Mutating an antibody Fv against a Rhodanobacteraceae DUF4258 domain-containing protein

Target sequence: MTNIVSLNTRMGLPRTLTADELVVLVRELMEQGGRMVAREHAYVRMEERDISMRQVRHVLLRGEVTRGPEWSEYQNWAFTMQADSAGQLISVGGAIDVDLMGQTVIVITVY

Starting Fv, with heavy (HC) and light (LC) chains each numbered sequentially: VH: QVQLVQSGPEVKKPGTSMKISCKASGFTFSLYVIQWVRQARGQRLEWIGWIRPKDGGTNYAQKFQERVTITRDMSTSTAYMELSSLRSEDTAVYYCAAILIGLDGLVYWGQGTLVTVSS VL: DIQMTQSPSSLSASVGDRVTITCRASQSIGSYLNWYQQKPGRAPKLLIYAASSLQSGVPSRFSGSGSGTDFTLTISSLQPEDFATYYCQQYYSSTATFGQGTKLEIK

Predicted starting complex, target first:
């Protein structure tokens, strides 16, 4: 439940989204002041696998989509991206969602 | 390399219509919202409306609701704004501007189109 | 439509001064407020979004604050290139509106 109404709430998330469009959207969000939010279990996974947020950012900026984008039951665009980083193959699960302010965010769930 | 290029200046008589184009390049047109803003000489910026190119959805300021139509052509990555029943008060510079869906603020702006309405 | 009122309408200041411009909304708009800079003959440039977030490429001497109905743009140390008109814009409702502008003159 949100207490905030914004211009972007009325525009909503796109009704369709291709993998190529997702890659562009993620990159643009990260470059134009969009927020990236990691859930608690993502931080636990990152520590277990010795993965930094810098590496997560690398996957999002340089990786390829390996799953999705798919519209989820949580009314967001779920996806998985993957890239090599220093000889390690890193997969990052995530979603394009809307925060309490009505702004689009990237939600991170590392596998 | 991101550009919004608007059509050239127009001189119009009262009672007629005008239509301005705004061609986008250097970004994925379907992921942006195109907004239209005008500014009469020495006056405040005045928001007109927006279009979501991906599905064609629009919204207009109350002041313009009865006279404005915003459209787009996906094949040419171009947005259009048409204003009918022109009056001398409609003399202004008209801007198109763009922002990625979900973000705030108008980051990319066209060069502006001067429309002069005189008899 | 939500009315936006800026204050002052104009002001003069010297290089190095701290400048404060205010914007008041006719109803609460949360933090859905942008600040723009416009130089004569040019399109506006986004400075601040979401009331307080600095747009990429904008110098850190610019800052924004406020929520609800009262908002402030601050320039901490005025530079010669800051001569311009500054506009606030609400985007809380489905129709956005701009304030009337504040013309900043450097003497």
């Amino acid at each position: 439940m949100t207490n905030i109404v914004s211009l972007n709430t009325r525009m909503g998330l796109p009704r369709t989204l291709t993998a190529d469009e997702l890659v562009v959207l993620v990159r643009e969000l990260m470059e134009q002041g969009g927020r990236m939010v990691a859930r608690e279990h993502a931080y636990v996974r990152m520590e277990e696998r010795d993965i930094s947020m810098r590496q997560v950012r690398h996957v999002l900026l340089r990786g390829e989509v390996t799953r999705g984008p798919e519209w989820s039951e949580y009314q967001n665009w779920a996806f998985t991206m993957q890239a090599d980083s220093a000889g390690q193959l890193i997969s990052v699960g995530g979603a394009i969602d809307v925060d309490l302010m009505g702004q689009t965010v990237i939600v991170i769930t590392v596998y | 390399q991101v550009q919004l290029v608007q059509s050239g200046p127009e001189v119009k008589k009262p009672g007629t219509s005008m239509k301005i184009s705004c061609k986008a390049s250097g970004f994925t047109f379907s992921l942006y919202v195109i907004q239209w803003v005008r500014q009469a000489r020495g006056q405040r910026l005045e928001w007109i409306g927006w279009i979501r190119p991906k599905d064609g959805g629009t919204n207009y300021a109350q002041k313009f609701q009865e006279r404005v139509t915003i459209t787009r052509d996906m094949s040419t990555s171009t947005a259009y704004m048409e204003l009918s029943s022109l009056r001398s008060e409609d003399t202004a510079v008209y801007y198109c501007a763009a922002i990625l869906i979900g973000l705030d603020g108008l980051v990319y702006w066209g060069q502006g189109t001067l429309v002069t309405v005189s008899s | 439509d939500i009315q936006m009122t800026q204050s002052p309408s104009s002001l003069s200041a010297s290089v190095g001064d701290r400048v404060t411009i205010t914007c008041r909304a006719s109803q609460s708009i949360g933090s859905y407020l942008n600040w723009y800079q416009q130089k004569p003959g040019r399109a506006p440039k986004l400075l601040i979004y979401a009331a307080s977030s600095l747009q990429s490429g904008v110098p850190s001497r610019f800052s924004g604050s406020g929520s609800g109905t009262d908002f402030t743009l601050t320039i901490s140390s005025l530079q010669p290139e800051d001569f311009a008109t500054y506009y606030c814009q609400q985007y809380y409702s489905s129709t956005a509106t701009f304030g009337q502008g504040t013309k900043l003159e450097i003497k």

All structures here were computed, and every binding outcome is a prediction drawn from them rather than a measurement.

1. One would expect the HC L100K + HC L103W mutant to bind more weakly than the starting design. The mutations put a positive charge and a bulky ring in place of two CDR-H3 leucines. Neither Fv could be placed reliably on the target, so there were no contacts to explain the difference, and the starting design remained the current lead.

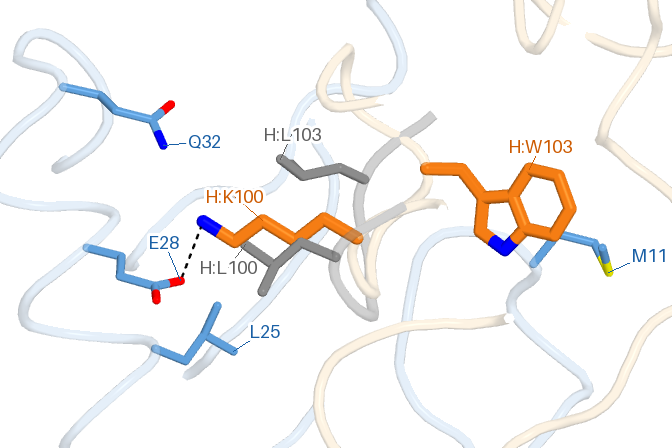
HC L100K + HC L103W near target M11, L25, E28 and Q32, with the old binder overlaid on the new pose, old side chains in gray, new ones in orange and target residues in blue. Here and below, any dashes link polar atoms that lie close in one sampled model; the text goes by what most predictions agree on, which may be fewer bonds.

2. HC G102R + LC S93L brought a predicted loss in complex formation. A flexible CDR-H3 glycine became a long, charged arginine, and a small polar CDR-L3 residue became hydrophobic. The binding mode remained uncertain, leaving the cause unknown, and neither mutation was kept.

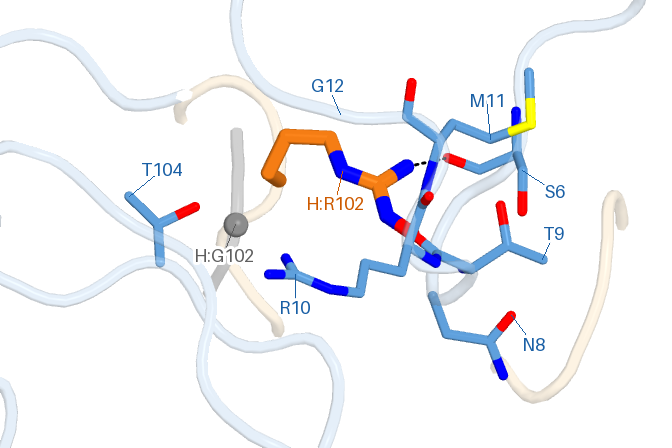
HC G102R beside target S6, N8 to G12 and T104.

3. For the HC Y32Q + LC Y32F mutant, modelled association was disfavored relative to the current lead. CDR-H1 lost an aromatic ring, while CDR-L1 kept its ring but lost a hydroxyl. With no dependable structure of the complex, neither mutation could be singled out, and both tyrosines stayed.

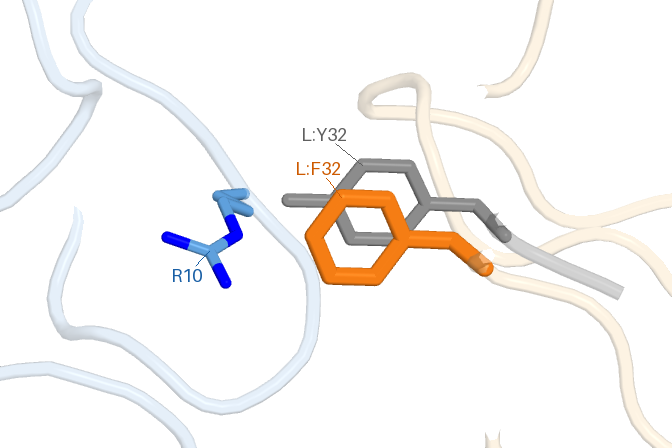
LC Y32F near target R10, with the old binder overlaid on the new pose.

4. With HC D55T + HC L103Q engineered in, the Fv was predicted to be a looser partner for the target. The mutations removed a negative charge from CDR-H2 and made a hydrophobic CDR-H3 position polar. Again no clear binding mode emerged to explain the result, and the current lead stood.

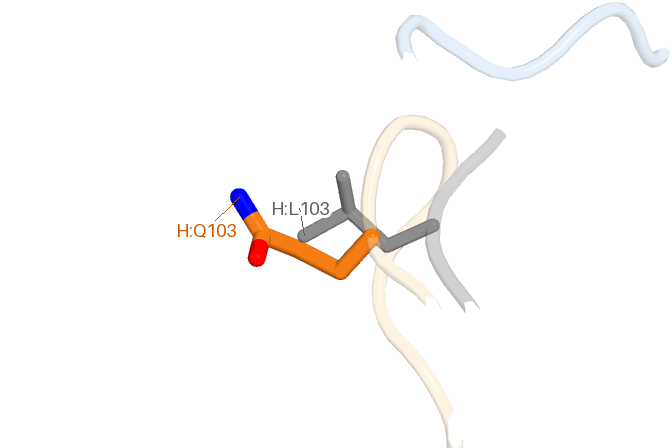
HC L103Q, with the old binder overlaid on the new pose and no target residue close enough to draw.

5. For HC I99A, the computed binding verdict was favorable, and the Fv now took up a well-defined position on the target. The new CDR-H3 alanine made no consistent target contact, so its effect was probably indirect. A smaller side chain may have let the loop settle with neighboring HC L100 against the target helix bearing L25, E28 and L29. This mutant became the current lead.

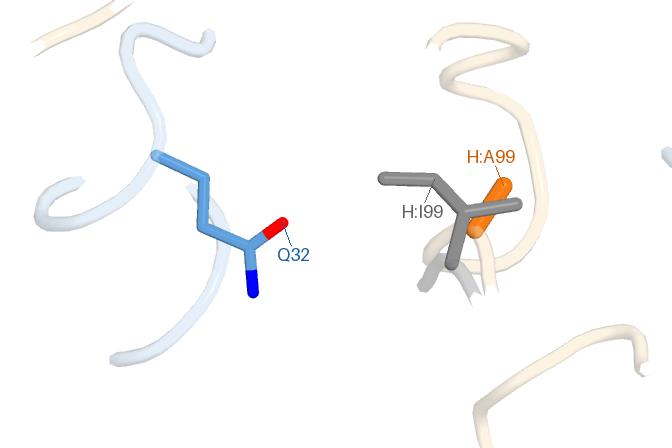
HC I99A near target Q32.

6. With HC V33T + HC L100F, predicted binding worsened sharply, and the complex lost its defined arrangement. In the current lead, HC V33 of CDR-H1 lay against target M11, and HC L100 against target L25, E28 and L29. Threonine may have been too polar for the first site, or phenylalanine too bulky for the second. Both were discarded.

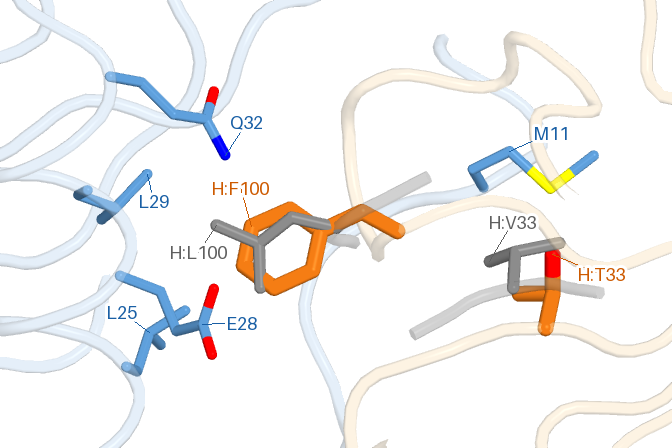
HC V33T + HC L100F with target M11, L25, E28, L29 and Q32.

7. One would expect HC D104N + LC S31N to bind about as tightly as the current lead. In CDR-H3, the aspartate had rested against target N8 and M11, whereas the neutral asparagine hydrogen-bonded to target N8 and the backbone of target G102. LC N31 in CDR-L1 lay against target M101, as the serine had. The Fv shifted, bringing HC I101 onto target P14, but the exchange gave no clear advantage and was not kept.

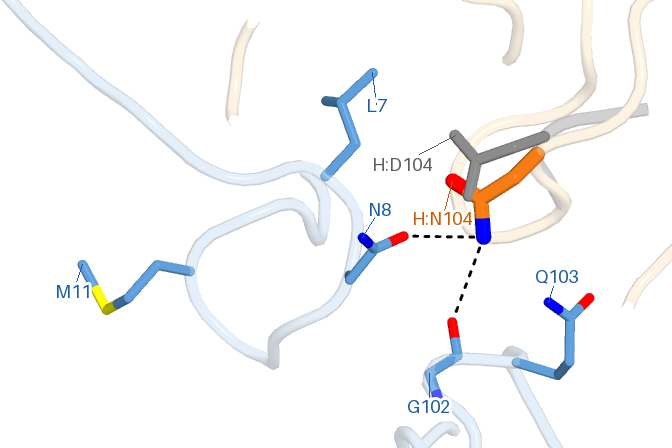
HC D104N with target L7, N8, M11, G102 and Q103.

8. HC L100H + LC S56H caused a large predicted loss in complex formation and left no reliable binding mode. LC S56 in CDR-L2 had only grazed target E31, whereas HC L100 had packed against target L25, E28 and L29. The HC mutation was therefore the likelier cause, as a polar ring is a poor substitute for leucine among other leucines. The current lead was retained.

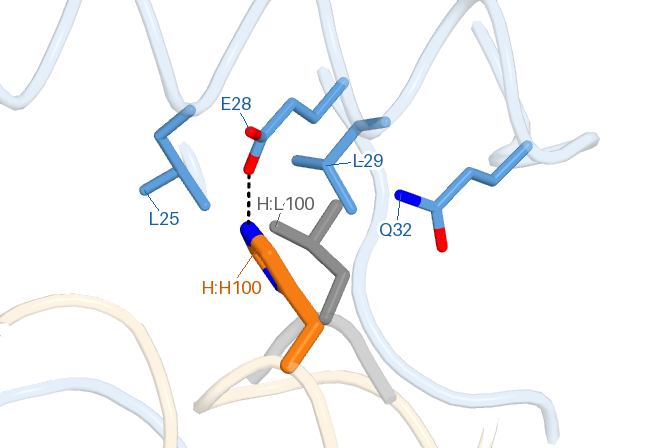
HC L100H with target L25, E28, L29 and Q32.

9. For HC S30L + LC S31T, modelled association was disfavored relative to the current lead. HC S30 in CDR-H1 had hydrogen-bonded to target E21, and leucine could only rest against that acidic residue. LC T31 preserved the contact with target M101, and HC K54 gained a hydrogen bond to the backbone of target T16. Setting a hydrophobic group beside a carboxylate may have outweighed that gain, and the pair was dropped.

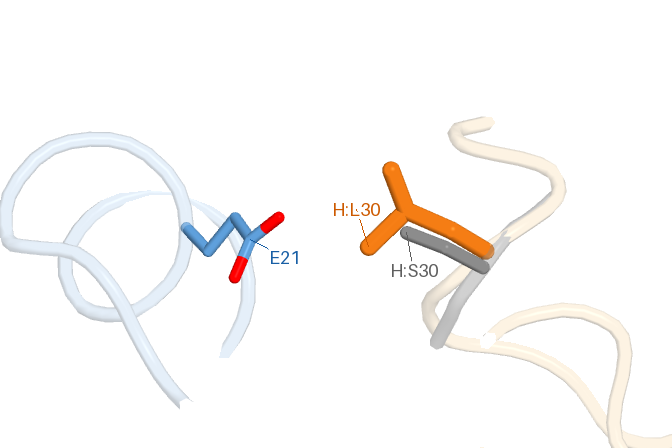
HC S30L beside target E21.

10. With LC S94T introduced, the Fv was predicted to be an essentially unchanged partner. The CDR-L3 serine had just brushed target L7, while threonine packed against target R10. HC I101 reached target P14, but HC R52 came close to target R15, where the like charges may have offset the added packing. The current lead stayed in place.

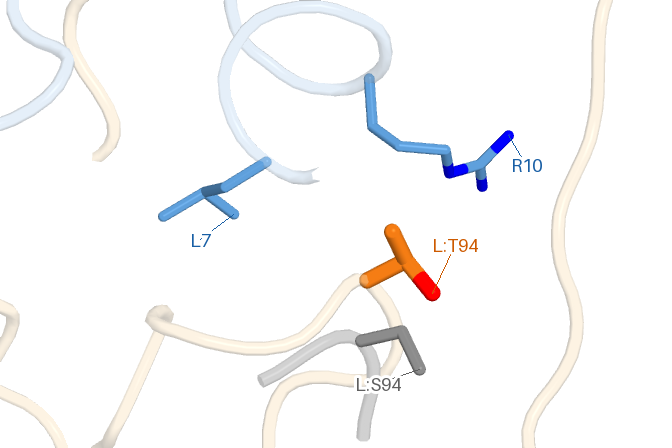
LC S94T with target L7 and R10.

11. For HC D55E + LC S94T, the computed verdict was favorable. The CDR-H2 aspartate had made no lasting contact, but the longer glutamate hydrogen-bonded to the backbone of target R15. HC R52 gained bonds to the backbone of target G12 and L13, and HC I101 met target P14, although LC S31 left target M101 and LC Y91 lost its bond to target Q103. LC T94 only skimmed target L7 and had been neutral alone, so the glutamate's reach probably drove the gain. Both mutations entered the current lead.

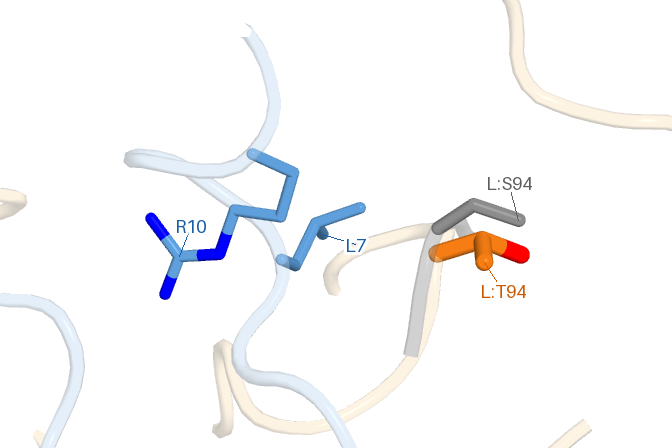
LC S94T, made here alongside HC D55E, with target L7 and R10.

12. With HC G102Y + LC S93T, predicted binding held steady. The glycine had made a backbone-to-backbone hydrogen bond with target T104. Tyrosine still bonded to that residue through its backbone and packed against it and target L13, L25, I96 and V98. LC 93 merely swapped a glancing contact with target L7 for one with R10. LC Y32 met target G102 and LC S53 bonded to target Q103, while HC K54 lost a bond to target T16. The ring evidently fitted, but extra contact brought no net benefit, and the pair was not adopted.

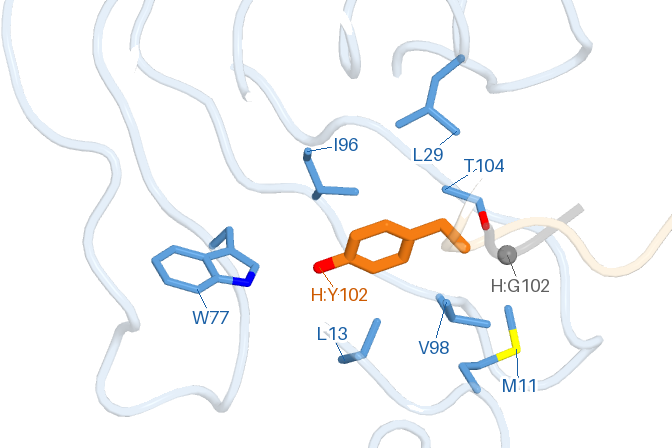
HC G102Y among target M11, L13, L29, W77, I96, V98 and T104.

13. One would expect HC K54Y + LC T94S to bind far more weakly than the current lead, and the complex was no longer well defined. HC K54 in CDR-H2 had packed against target P14 and T16, hydrogen-bonded to T16 and formed a salt bridge with target E21. Tyrosine could not supply that positive charge. Since serine and threonine had performed alike at LC 94, losing the lysine was the probable cause. Neither mutation was kept.

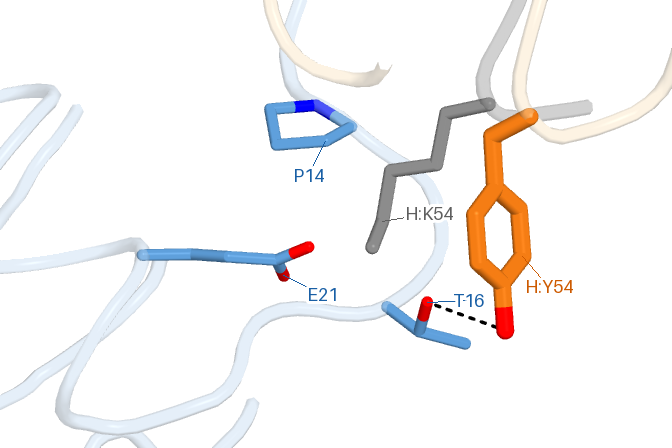
HC K54Y with target P14, T16 and E21.

14. HC S30T + HC V107L made no appreciable difference to predicted complex formation. Threonine retained a hydroxyl and with it the hydrogen bond to target E21. In CDR-H3, the longer leucine packed against target Q32, which valine had scarcely reached, while HC R52 lost its bond to the backbone of target L13. These small effects may have cancelled, and the current lead was unchanged.

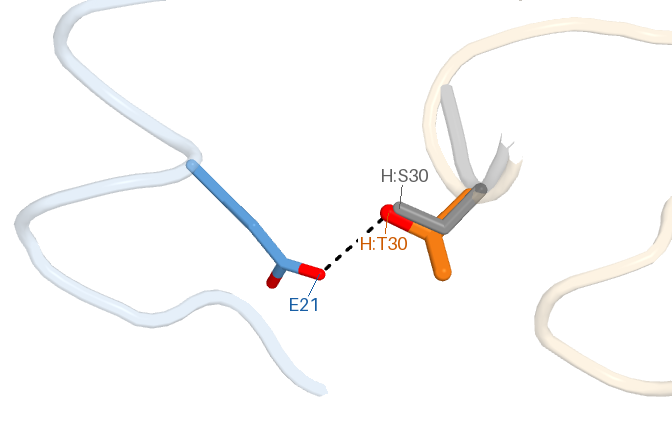
HC S30T beside target E21.

15. For HC L31Y, modelled association was strongly disfavored, and no dependable binding mode remained. This CDR-H1 leucine had fitted against E21, V24 and L25 on the target helix. As the only mutation, tyrosine accounted for the loss, probably because its long, rigid side chain could not fit the same space. The leucine stayed.

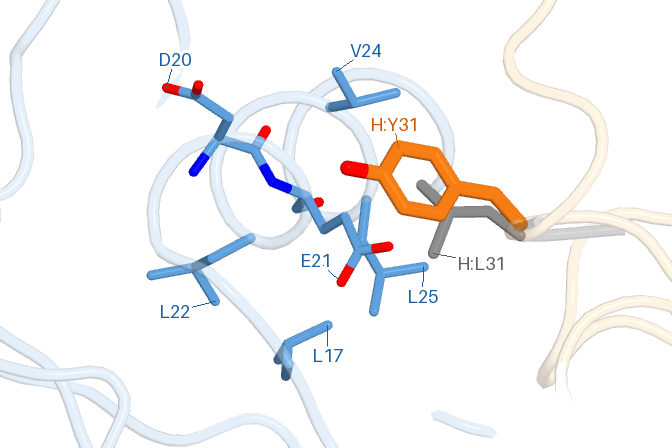
HC L31Y, overlaid on the earlier design's pose, with target L17, D20, E21, L22, V24 and L25.

16. With HC D104S + LC Y92K engineered in, the Fv was predicted to be a much tighter partner. HC D104 had packed against target N8 and formed a salt bridge with target R10; serine instead hydrogen-bonded to target Q103 through both side chain and backbone. In CDR-L3, tyrosine had packed against target I4, whereas lysine just brushed target S6. The Fv shifted, bringing HC V33 and HC R52 onto target L7 and HC W50 onto target V5, while HC S30 lost its bond to target E21 and HC K54 left target P14. Better hydrophobic packing may explain the gain, though neither mutation was tested alone. This mutant became the current lead.

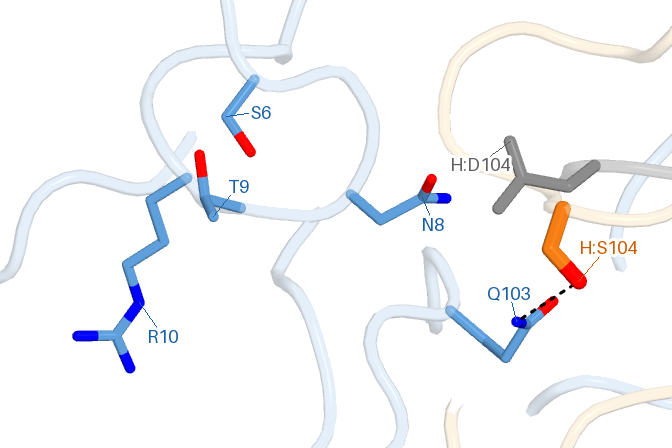
HC D104S with target S6, N8, T9, R10 and Q103.

17. For HC T28G + HC V33I, the computed verdict was strongly unfavorable. In CDR-H1, glycine gave up the threonine's light contact with target V24 and E28, while isoleucine packed against target L7 as valine had. HC S30 regained its bond to target E21, but HC Y32 lost its packing against target E28, and LC Y32 its bond to the backbone of target L100. A floppier loop or crowding by isoleucine may have disturbed the fit, though the contacts did not clearly explain so large a drop. Both mutations were discarded.

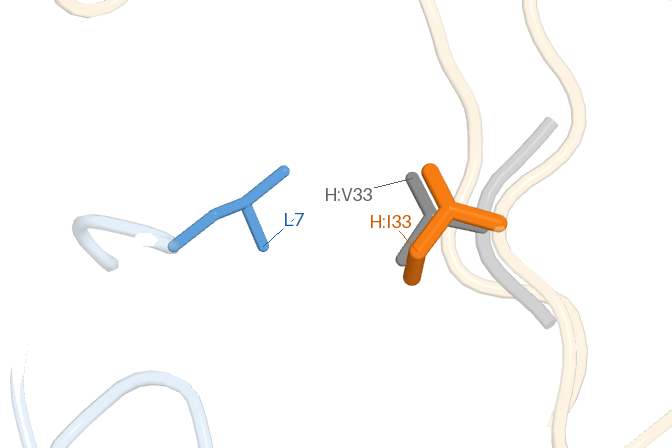
HC V33I beside target L7.

18. With HC S30H + HC Y32R, predicted binding worsened greatly, and the Fv could no longer be placed reliably. HC S30 had been at the fringe of target E21, but HC Y32 had packed against target E28 and hydrogen-bonded to it and to target Q32. Arginine might seem suited to a glutamate, yet it lacks the ring that supplied this packing. Its introduction was the likelier cause, although the histidine could have contributed. The current lead stood.

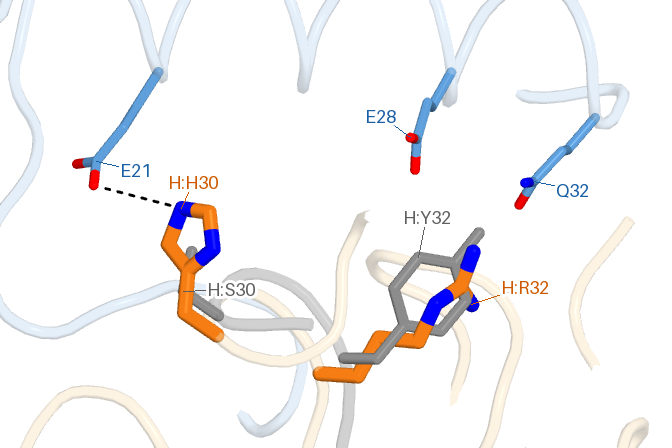
HC S30H + HC Y32R with target E21, E28 and Q32.

The best design overall was mutant 16, which carried HC D55E + HC I99A + HC D104S + LC Y92K + LC S94T. It had a well-defined modelled interface and was predicted to bind far better than the starting Fv.

Final sequence: VH: QVQLVQSGPEVKKPGTSMKISCKASGFTFSLYVIQWVRQARGQRLEWIGWIRPKEGGTNYAQKFQERVTITRDMSTSTAYMELSSLRSEDTAVYYCAAALIGLSGLVYWGQGTLVTVSS VL: DIQMTQSPSSLSASVGDRVTITCRASQSIGSYLNWYQQKPGRAPKLLIYAASSLQSGVPSRFSGSGSGTDFTLTISSLQPEDFATYYCQQYKSTTATFGQGTKLEIK

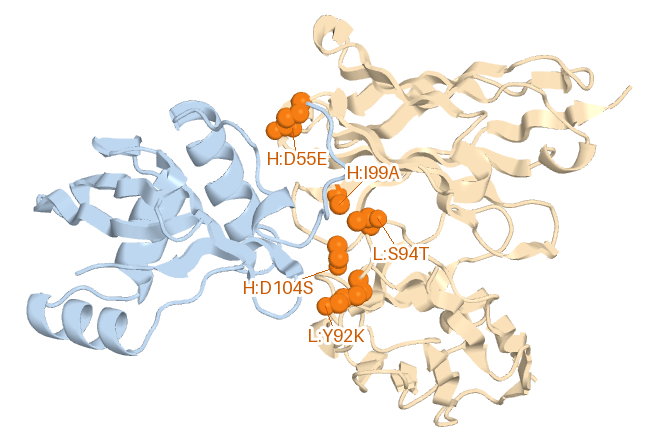
The final complex, with the target in pale blue, the Fv in pale orange and side chains that differ from the start as orange spheres.

Against this target, the predictions favored aliphatic side chains on the helix from E21 to L29: HC L31 against target V24 and L25, HC L100 against target L25, E28 and L29, and HC L103 against target L29 and R35. The helix's acidic residues were matched by HC K54, paired with target E21, and HC Y32, bonded to target E28 and nearby Q32. HC V33, HC W50 and HC R52 covered target L7, with the tryptophan also on V5.

The models also favored polar groups able to reach the target's backbone, with HC R52 bonding to G12 and L13 and a glutamate at HC 55 to R15. The backbone of HC I101 and HC G102 engaged the target strand at T104, while LC Y32 and LC Y91 bonded along target L100 to Q103. Small residues suited CDR-H3: alanine at HC 99 and, in combination with LC K92, serine at HC 104 facing target Q103.

The predictions argued most directly against tyrosine at HC 31. On the less certain evidence of paired mutations, they also discouraged rings at HC 100, large side chains at HC 30, and replacing HC Y32, HC V33 or HC K54. Added contact, as with tyrosine at HC 102, was not enough by itself to improve predicted binding.